Nanobody variants against a putative lumazine-binding protein

The target was a putative lumazine-binding protein from Bacteroidota, and the sequence used may be a single domain of it.

Target sequence: MEVSQEEKQGILRAIDLYVEGGRKASGKIAAEAFSPTATMSWNEEGKLKSVPIQVLIDGFDSWEPTEASYELTTLDVAEDVAIVRIESQFGPSKFADMFTLVKDGELWKIVSKVYHVKK

Starting nanobody: QVKLEESGGGLVQAGRSLRLSCAASEHISDDYNLGWFRQAPGKERESVAVIYDSGDSISYADSVKGRFTISRDNAKKTLYLQMNSLKPEDTAVYYCAARSVRNIFSPSWGQGTQVTVSS

Here is the predicted structure of the unmutated complex.
């Protein structure tokens, strides 16, 4: 993990925005974390599901604020691309998340979220 | 996709009670978070009461605590909102919502039922 603190902070700002979006029930906040063309994908009962990130954004807007937190497990950077793995929780729902990011100008943006719903 | 249909709305005098019902198109199991939301004219939709985990955790808006009670009957596939000591400020369209714990990003919503509380 030979990532500068400046790069790590920039990457985690995107993760923080995603989590804060869920915490405040704000798709506007969450949308700042993602590329407009980002996707999220997961395994649902043995099948791959994929949807545009707008589904997550609308879902955050529609529900109520909740407690949310995450623990970083992996962060790796290659120039202007990155991967992040976290364990996250939104209310009673717990997730194993993996993100891919690209630096877009001065801001890191999430391009892909894949996740597994934990028991 | 769960389909939800509200009933029980109407015109009621302040201080009186009303009970809303929400019928689900399929079994609503412990795998769903269930809630009532409301939207008054010119305001954003807000949460009123939400049941998390099999009813072990319930969230109420501060403005309704002690007056409203959310409950569910899984055998009847029905969610209820008992509204006591109604106030004019409770006037709104009330919506039933269901959100799978495995997909917190895409809630299902009913069409809404109007509650009007007169002085």
């Amino acid at each position: 993990m030979e990532v500068s603190q400046e790069e790590k902070q920039g990457i985690l700002r995107a993760i923080d925005l995603y989590v804060e979006g869920g915490r405040k029930a704000s798709g506007k906040i969450a949308a700042e974390a993602f590329s407009p063309t980002a996707t999220m994908s997961w395994n649902e009962e043995g099948k791959l599901k994929s949807v545009p990130i707008q589904v997550l954004i609308d879902g955050f807007d529609s529900w109520e604020p909740t407690e949310a937190s995450y623990e970083l497990t992996t962060l790796d950077v290659a120039e202007d691309v990155a991967i992040v793995r976290i364990e996250s929780q939104f209310g009673p729902s717990k997730f194993a998340d993996m993100f891919t990011l690209v630096k877009d100008g001065e801001l890191w943006k999430i391009v892909s979220k894949v996740y597994h719903v934990k028991k | 996709q769960v389909k939800l249909e509200e009933s029980g709305g109407g015109l009621v005098q302040a201080g009186r009670s009303l009970r809303l019902s929400c019928a689900a198109s399929e079994h609503i199991s412990d795998d769903y978070n269930l809630g009532w939301f409301r939207q008054a004219p010119g305001k954003e939709r807000e949460s009123v009461a939400v049941i998390y985990d099999s009813g072990d955790s319930i969230s109420y808006a501060d403005s309704v605590k002690g007056r409203f009670t959310i409950s569910r009957d899984n055998a009847k596939k029905t969610l209820y909102l008992q509204m006591n000591s109604l106030k004019p400020e409770d006037t709104a369209v009330y919506y039933c919502a269901a959100r799978s714990v495995r997909n917190i990003f895409s809630p299902s919503w009913g069409q809404g039922t109007q509650v009007t509380v007169s002085s």

The target site combined helix residues (including V55, L56 and F60), strand residues (M40, W42, E44, F95, K113, Y115) and loop residues (E45, W63, E64, P92). Numbering is sequential along each chain and follows no antibody scheme. All structures and changes in binding came from computation, and none was measured. Each variant was made from, and compared with, the best design so far, called the parent.

1. N33G in CDR1 was combined with A97T, N103R and S106G in CDR3. Binder A97 had rested against target W63, while N33 only grazed W63, N103 grazed W42 and Y115, and S106 grazed V55. The variant ranked far lower and was dropped. It could not be placed on the target with confidence, so no particular edit or contact could be blamed.

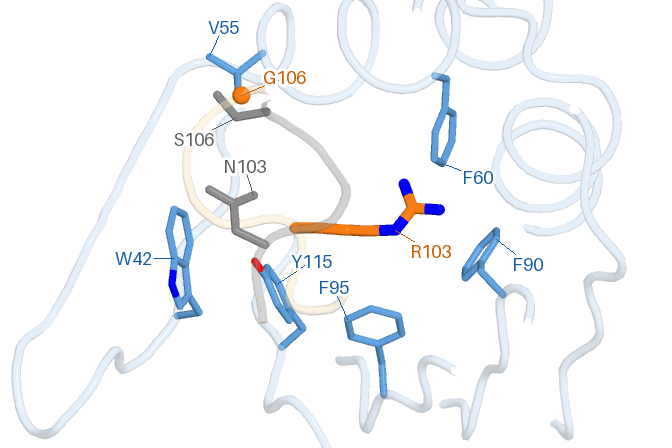
N103R and S106G laid onto the parent's pose near target W42, V55 and Y115, with old side chains gray, new ones orange and target residues blue. The close-ups each come from a single predicted structure, whose polar contacts are dashed; only those that persist from model to model count as bonds in the text.

2. S100R replaced a CDR3 serine that had no consistent contact with the target. The edit was expected to enhance affinity, and the variant became the parent. R100 formed salt bridges with target E44 and E45. The long, positively charged side chain probably helped by reaching an acidic patch that serine had left unused.

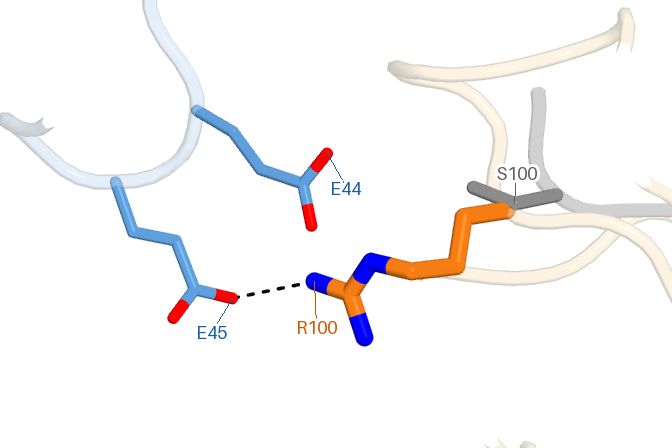
S100R with target E44 and E45.

3. N33D put an acid in place of the CDR1 amide that brushed target W63 and S93. This variant outperformed the parent in silico and was carried forward. D33 made the same marginal contacts, but the backbone of binder R102 gained a hydrogen bond to target W42. The benefit may have been indirect, through the positioning of CDR3.

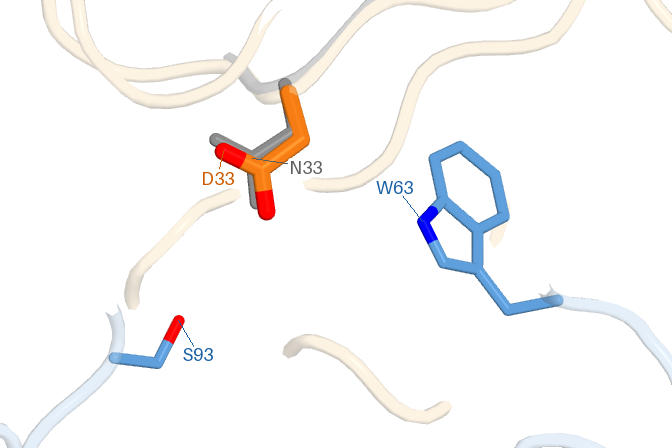
N33D beside target W63 and S93.

4. S57T added a methyl group to a CDR2 serine with no lasting target contact. The ranking was essentially unchanged, and the parent was kept. T57 just reached target P92, while binder S47 stopped packing against target E64. These small changes either mattered little or offset each other.

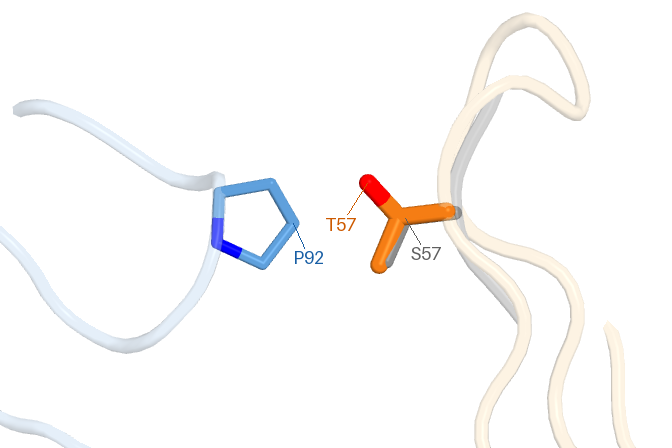
S57T near target P92.

5. S106T made the same substitution in CDR3, where the serine lightly touched target V55. Predicted affinity stayed about level, so the edit was set aside. Threonine touched V55 just as lightly, suggesting that its extra methyl group found little to bury.

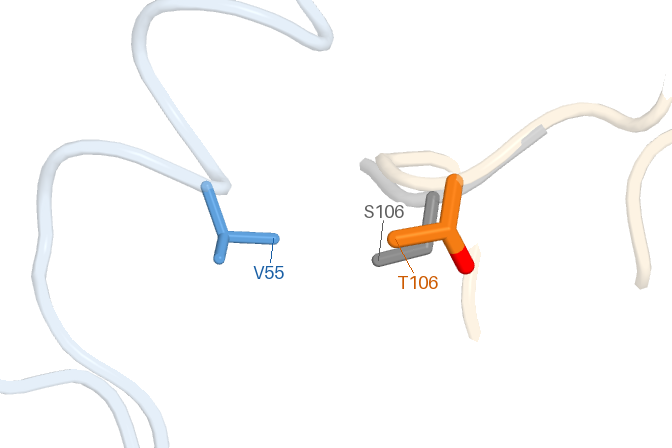
S106T with target V55.

6. V50G removed a CDR2 side chain that lay against target W63 and E64. It was predicted to destabilize the complex severely and was discarded. G50 had no steady target contact. Binder Y52 lost its hydrogen bond to W63 and its packing with E64, and binder S59 lost a hydrogen bond to E64. New contacts from binder F37, F105 and P107 did not compensate. Valine probably both filled space and held this target loop where neighboring residues could bond to it.

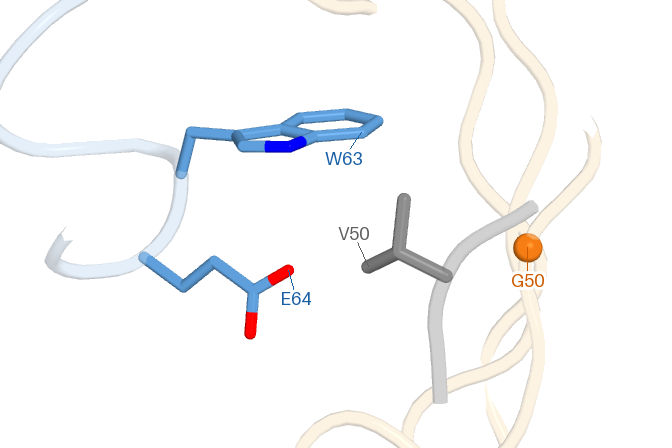
V50G beside target W63 and E64.

7. V50H exchanged the same valine, packed against target W63 and E64, for a larger polar ring. The variant ranked lower, and valine stayed. H50 kept both contacts and added a hydrogen bond to E64, but that glutamate lost its packing with binder Y52 and its bond to binder S59. Together with the glycine result, this suggested a space best filled by a compact hydrophobic group.

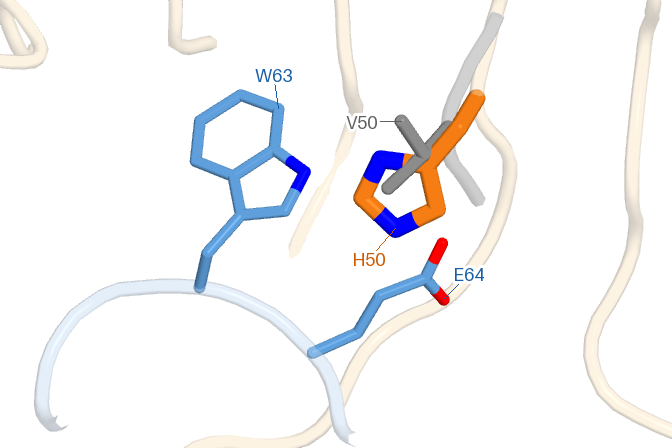
V50H with target W63 and E64.

8. F105S shortened the CDR3 residue whose ring sat among target M40, V55, L56, F60 and Y115. The edit was expected to reduce affinity and was not kept. Serine retained only V55, and the hydrogen bond from binder S59 to target E64 also disappeared. A small polar side chain presumably left this largely hydrophobic pocket underfilled.

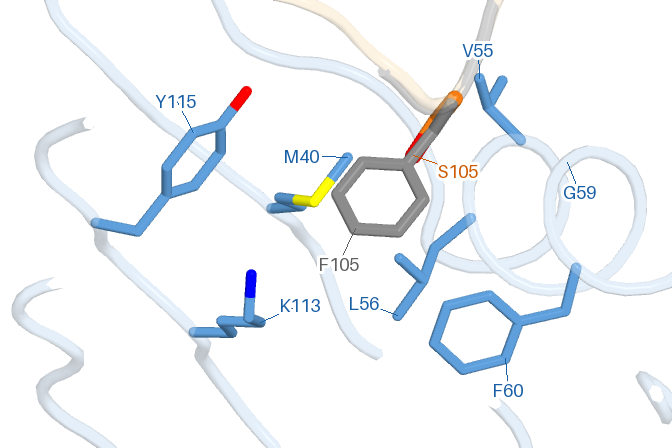
F105S among target M40, V55, L56, F60 and Y115.

9. D31S in CDR1, D53H and S54D in CDR2, and F105Y in CDR3 were made together. Of the old residues, only F105 had steadily engaged the target, in its hydrophobic pocket. The combination ranked higher and became the parent. Y105 preserved the ring's packing and added a hydrogen bond to target K113. H53 packed against target P92 and S93, D54 met P92, and S31 remained out of contact. Target E64 lost its contacts with binder S47 and its packing with Y52. Either the tyrosine hydroxyl or the wider CDR2 footprint could have explained the gain, but no edit was tested alone.

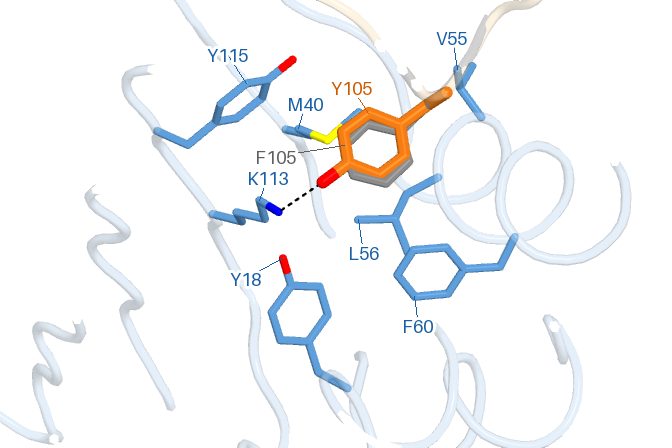
F105Y among target M40, V55, L56, F60, K113 and Y115.

10. R100K changed the cation paired with target E44 and E45. The variant performed much like the parent in silico, and arginine was retained. K100 bridged only to E44, which suggested that a positive charge reaching the patch mattered more than engaging both glutamates.

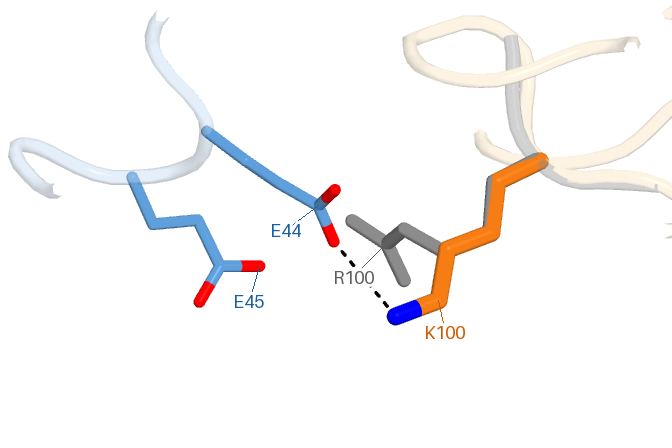
R100K with target E44 and E45.

11. S106T was tried on the updated parent, where S106 still skimmed target V55. It again made no clear difference to the ranking and was not adopted. T106 stayed at the fringe of V55, and binder P107 gained packing against target S62, apparently to little effect.

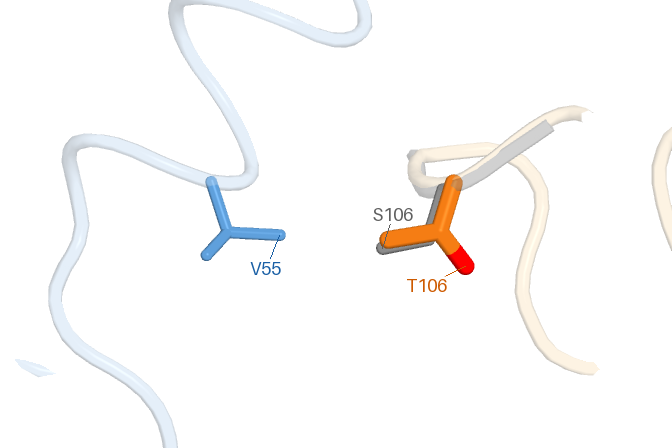
S106T near target V55.

12. R102K altered a CDR3 residue whose backbone was now hydrogen-bonded to target Y115. No appreciable change in affinity was predicted, and the parent stood. K102 kept that bond, as might be expected of a main-chain contact, and binder P107 again settled against target S62.

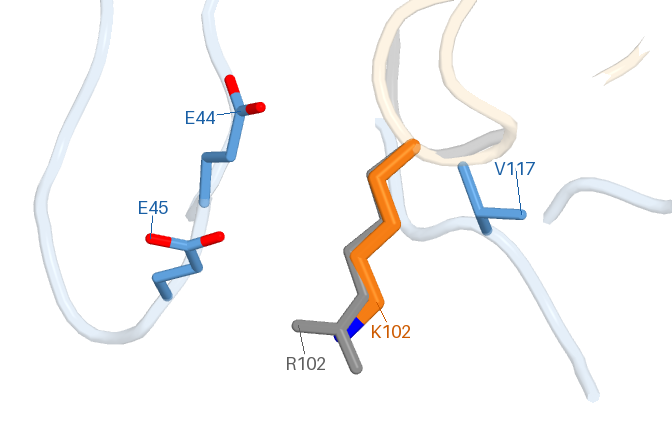
R102K near target E44, E45 and V117.

13. I104P placed proline in CDR3, where isoleucine had leaned on target F95. Predicted to stabilize the complex, the edit was carried forward. P104 still packed against F95, and binder P107 gained contact with target S62. That contact had appeared without benefit in variants 11 and 12, so a likelier explanation was that proline's restricted backbone favored the loop's bound shape.

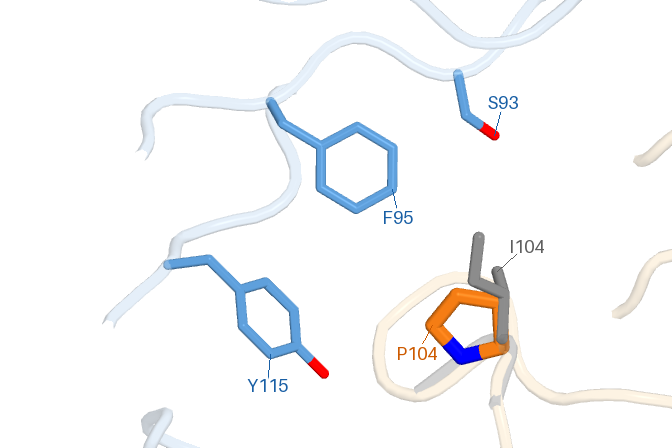
I104P with target S93, F95 and Y115.

14. G35V, Y52W, R99Q and Y105R spanned all three CDRs. Binder G35 had grazed target W63, and R99 had packed against it. Y52 had hydrogen-bonded to W63 and E64 and rested on P92, while Y105 had filled the pocket and bonded to K113. The variant underperformed heavily in silico and was dropped. No reliable pose emerged. Putting a charge into the hydrophobic pocket and disturbing the surroundings of W63 were both plausible causes, but they could not be separated.

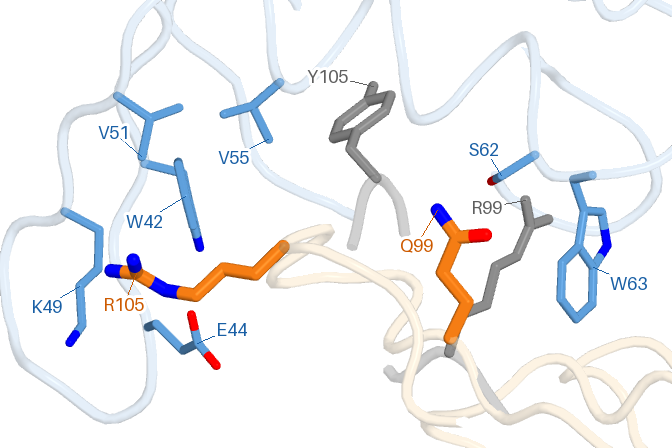
Y105R and R99Q laid onto the parent's pose, with target residues including W42, V55, S62 and W63.

15. R99M swapped the CDR3 arginine lying against target W63 for an uncharged, flexible side chain. It was expected to reduce affinity sharply, so arginine stayed. M99 still contacted W63, but the pose shifted. Binder Y52 lost its hydrogen bond to W63, and H53 and D54 came away from target P92. Arginine's charged end may have helped to organize the binder's loops in a way that packing alone could not.

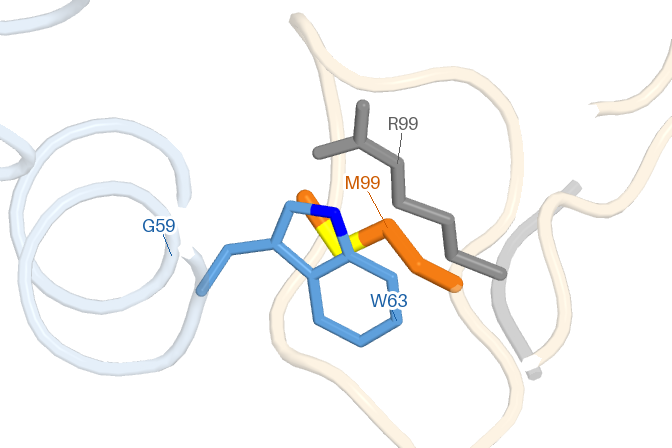
R99M beside target G59 and W63.

16. R100K was repeated on the parent carrying P104, in which R100 still paired with target E44 and E45. The two designs ranked about equally, and arginine remained. Lysine once more reached only E44, supporting the idea that either cation could serve.

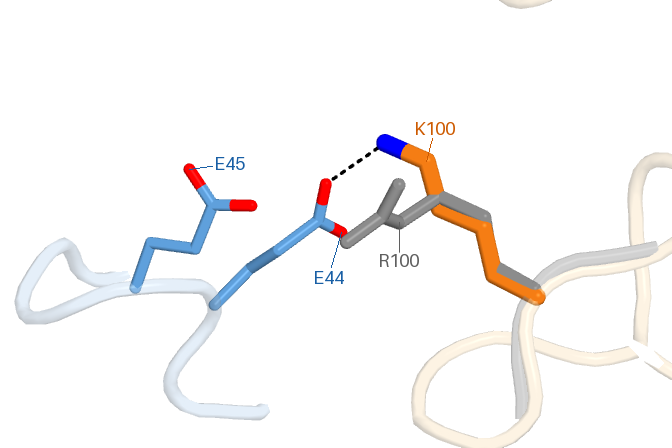
R100K near target E44 and E45.

17. R102M removed the charge from the residue whose backbone bonded to target Y115. Modelled stability hardly moved, and the edit was left out. M102 preserved the bond and added packing against target E44. As with lysine, the side chain seemed secondary to the main chain here.

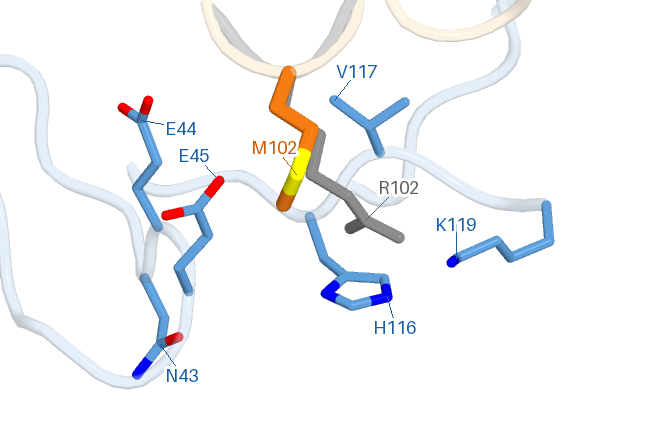
R102M with target E44, E45, H116 and V117.

18. D33L replaced the CDR1 aspartate, in slight contact with target W63 and S93, with a hydrophobic residue. The variant ranked far below the parent and was discarded. L33 touched the same residues just as faintly. Elsewhere, the hydrogen bonds from binder Y52 to W63 and from Y105 to K113 were lost, as was the packing of D54 on P92. Like variant 3, this pointed to an indirect role, perhaps a polar group supporting the neighboring loops.

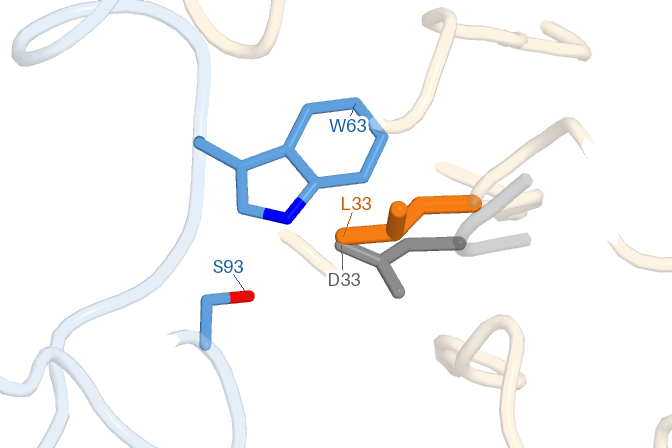
D33L beside target W63 and S93.

19. Y52N and D54S in CDR2 were combined with R99Y and N103D in CDR3. Binder Y52 had bonded to target W63 and E64 and, like D54, packed against P92. R99 had lain against W63, and N103 against W42. A large loss of affinity was predicted, and the parent was kept. The binding pose was too uncertain to assign contacts. Losing R99 may have contributed, given variant 15, but the other edits could have too.

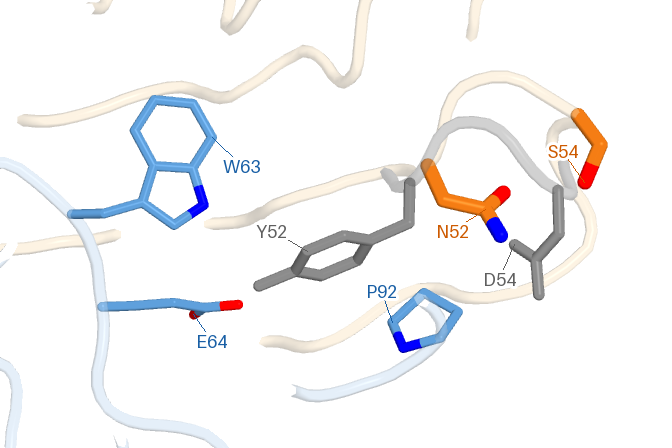
Y52N and D54S laid onto the parent's pose near target W63, E64 and P92.

The best design overall was variant 13, carrying D31S, N33D, D53H, S54D, S100R, I104P and F105Y. It ranked far higher than the starting nanobody, and its interface was predicted with confidence.

Final sequence: QVKLEESGGGLVQAGRSLRLSCAASEHISDSYDLGWFRQAPGKERESVAVIYHDGDSISYADSVKGRFTISRDNAKKTLYLQMNSLKPEDTAVYYCAARRVRNPYSPSWGQGTQVTVSS

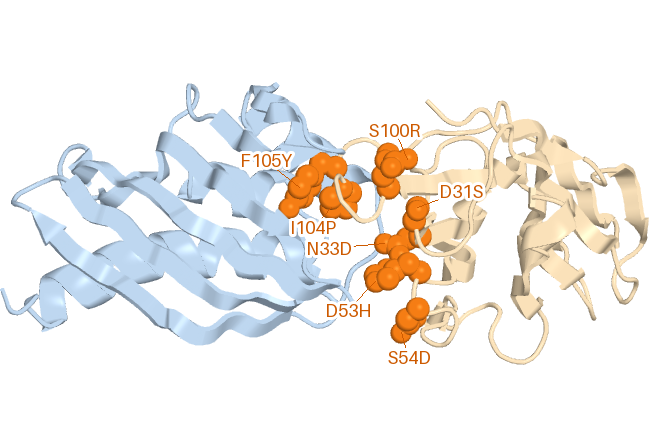
The whole final complex, with the target pale blue, the binder pale orange and the side chains that differ from the start as orange spheres.

The predictions favored a binder that surrounded target W63 and E64 while filling the hydrophobic pocket. Binder F37, V50, A97, R99 and P107 packed around W63, Y52 hydrogen-bonded to both loop residues, and S59 bonded to E64. Single edits supported a compact hydrophobic side chain at binder position 50 and arginine at 99. The pocket suited an aromatic ring at 105, where tyrosine also reached target K113, although its benefit was not separated from that of the accompanying edits, including H53 and D54 against target P92.

The models also favored a positive charge at binder position 100 facing target E44 and E45, proline at 104 against target F95, and aspartate at 33 despite its slight contact. Positions 57, 102 and 106 tolerated the substitutions tried. The predictions argued against glycine or histidine at 50, serine at 105, and hydrophobic replacements such as leucine at 33 or methionine at 99, which kept their own contacts while the interface loosened around them.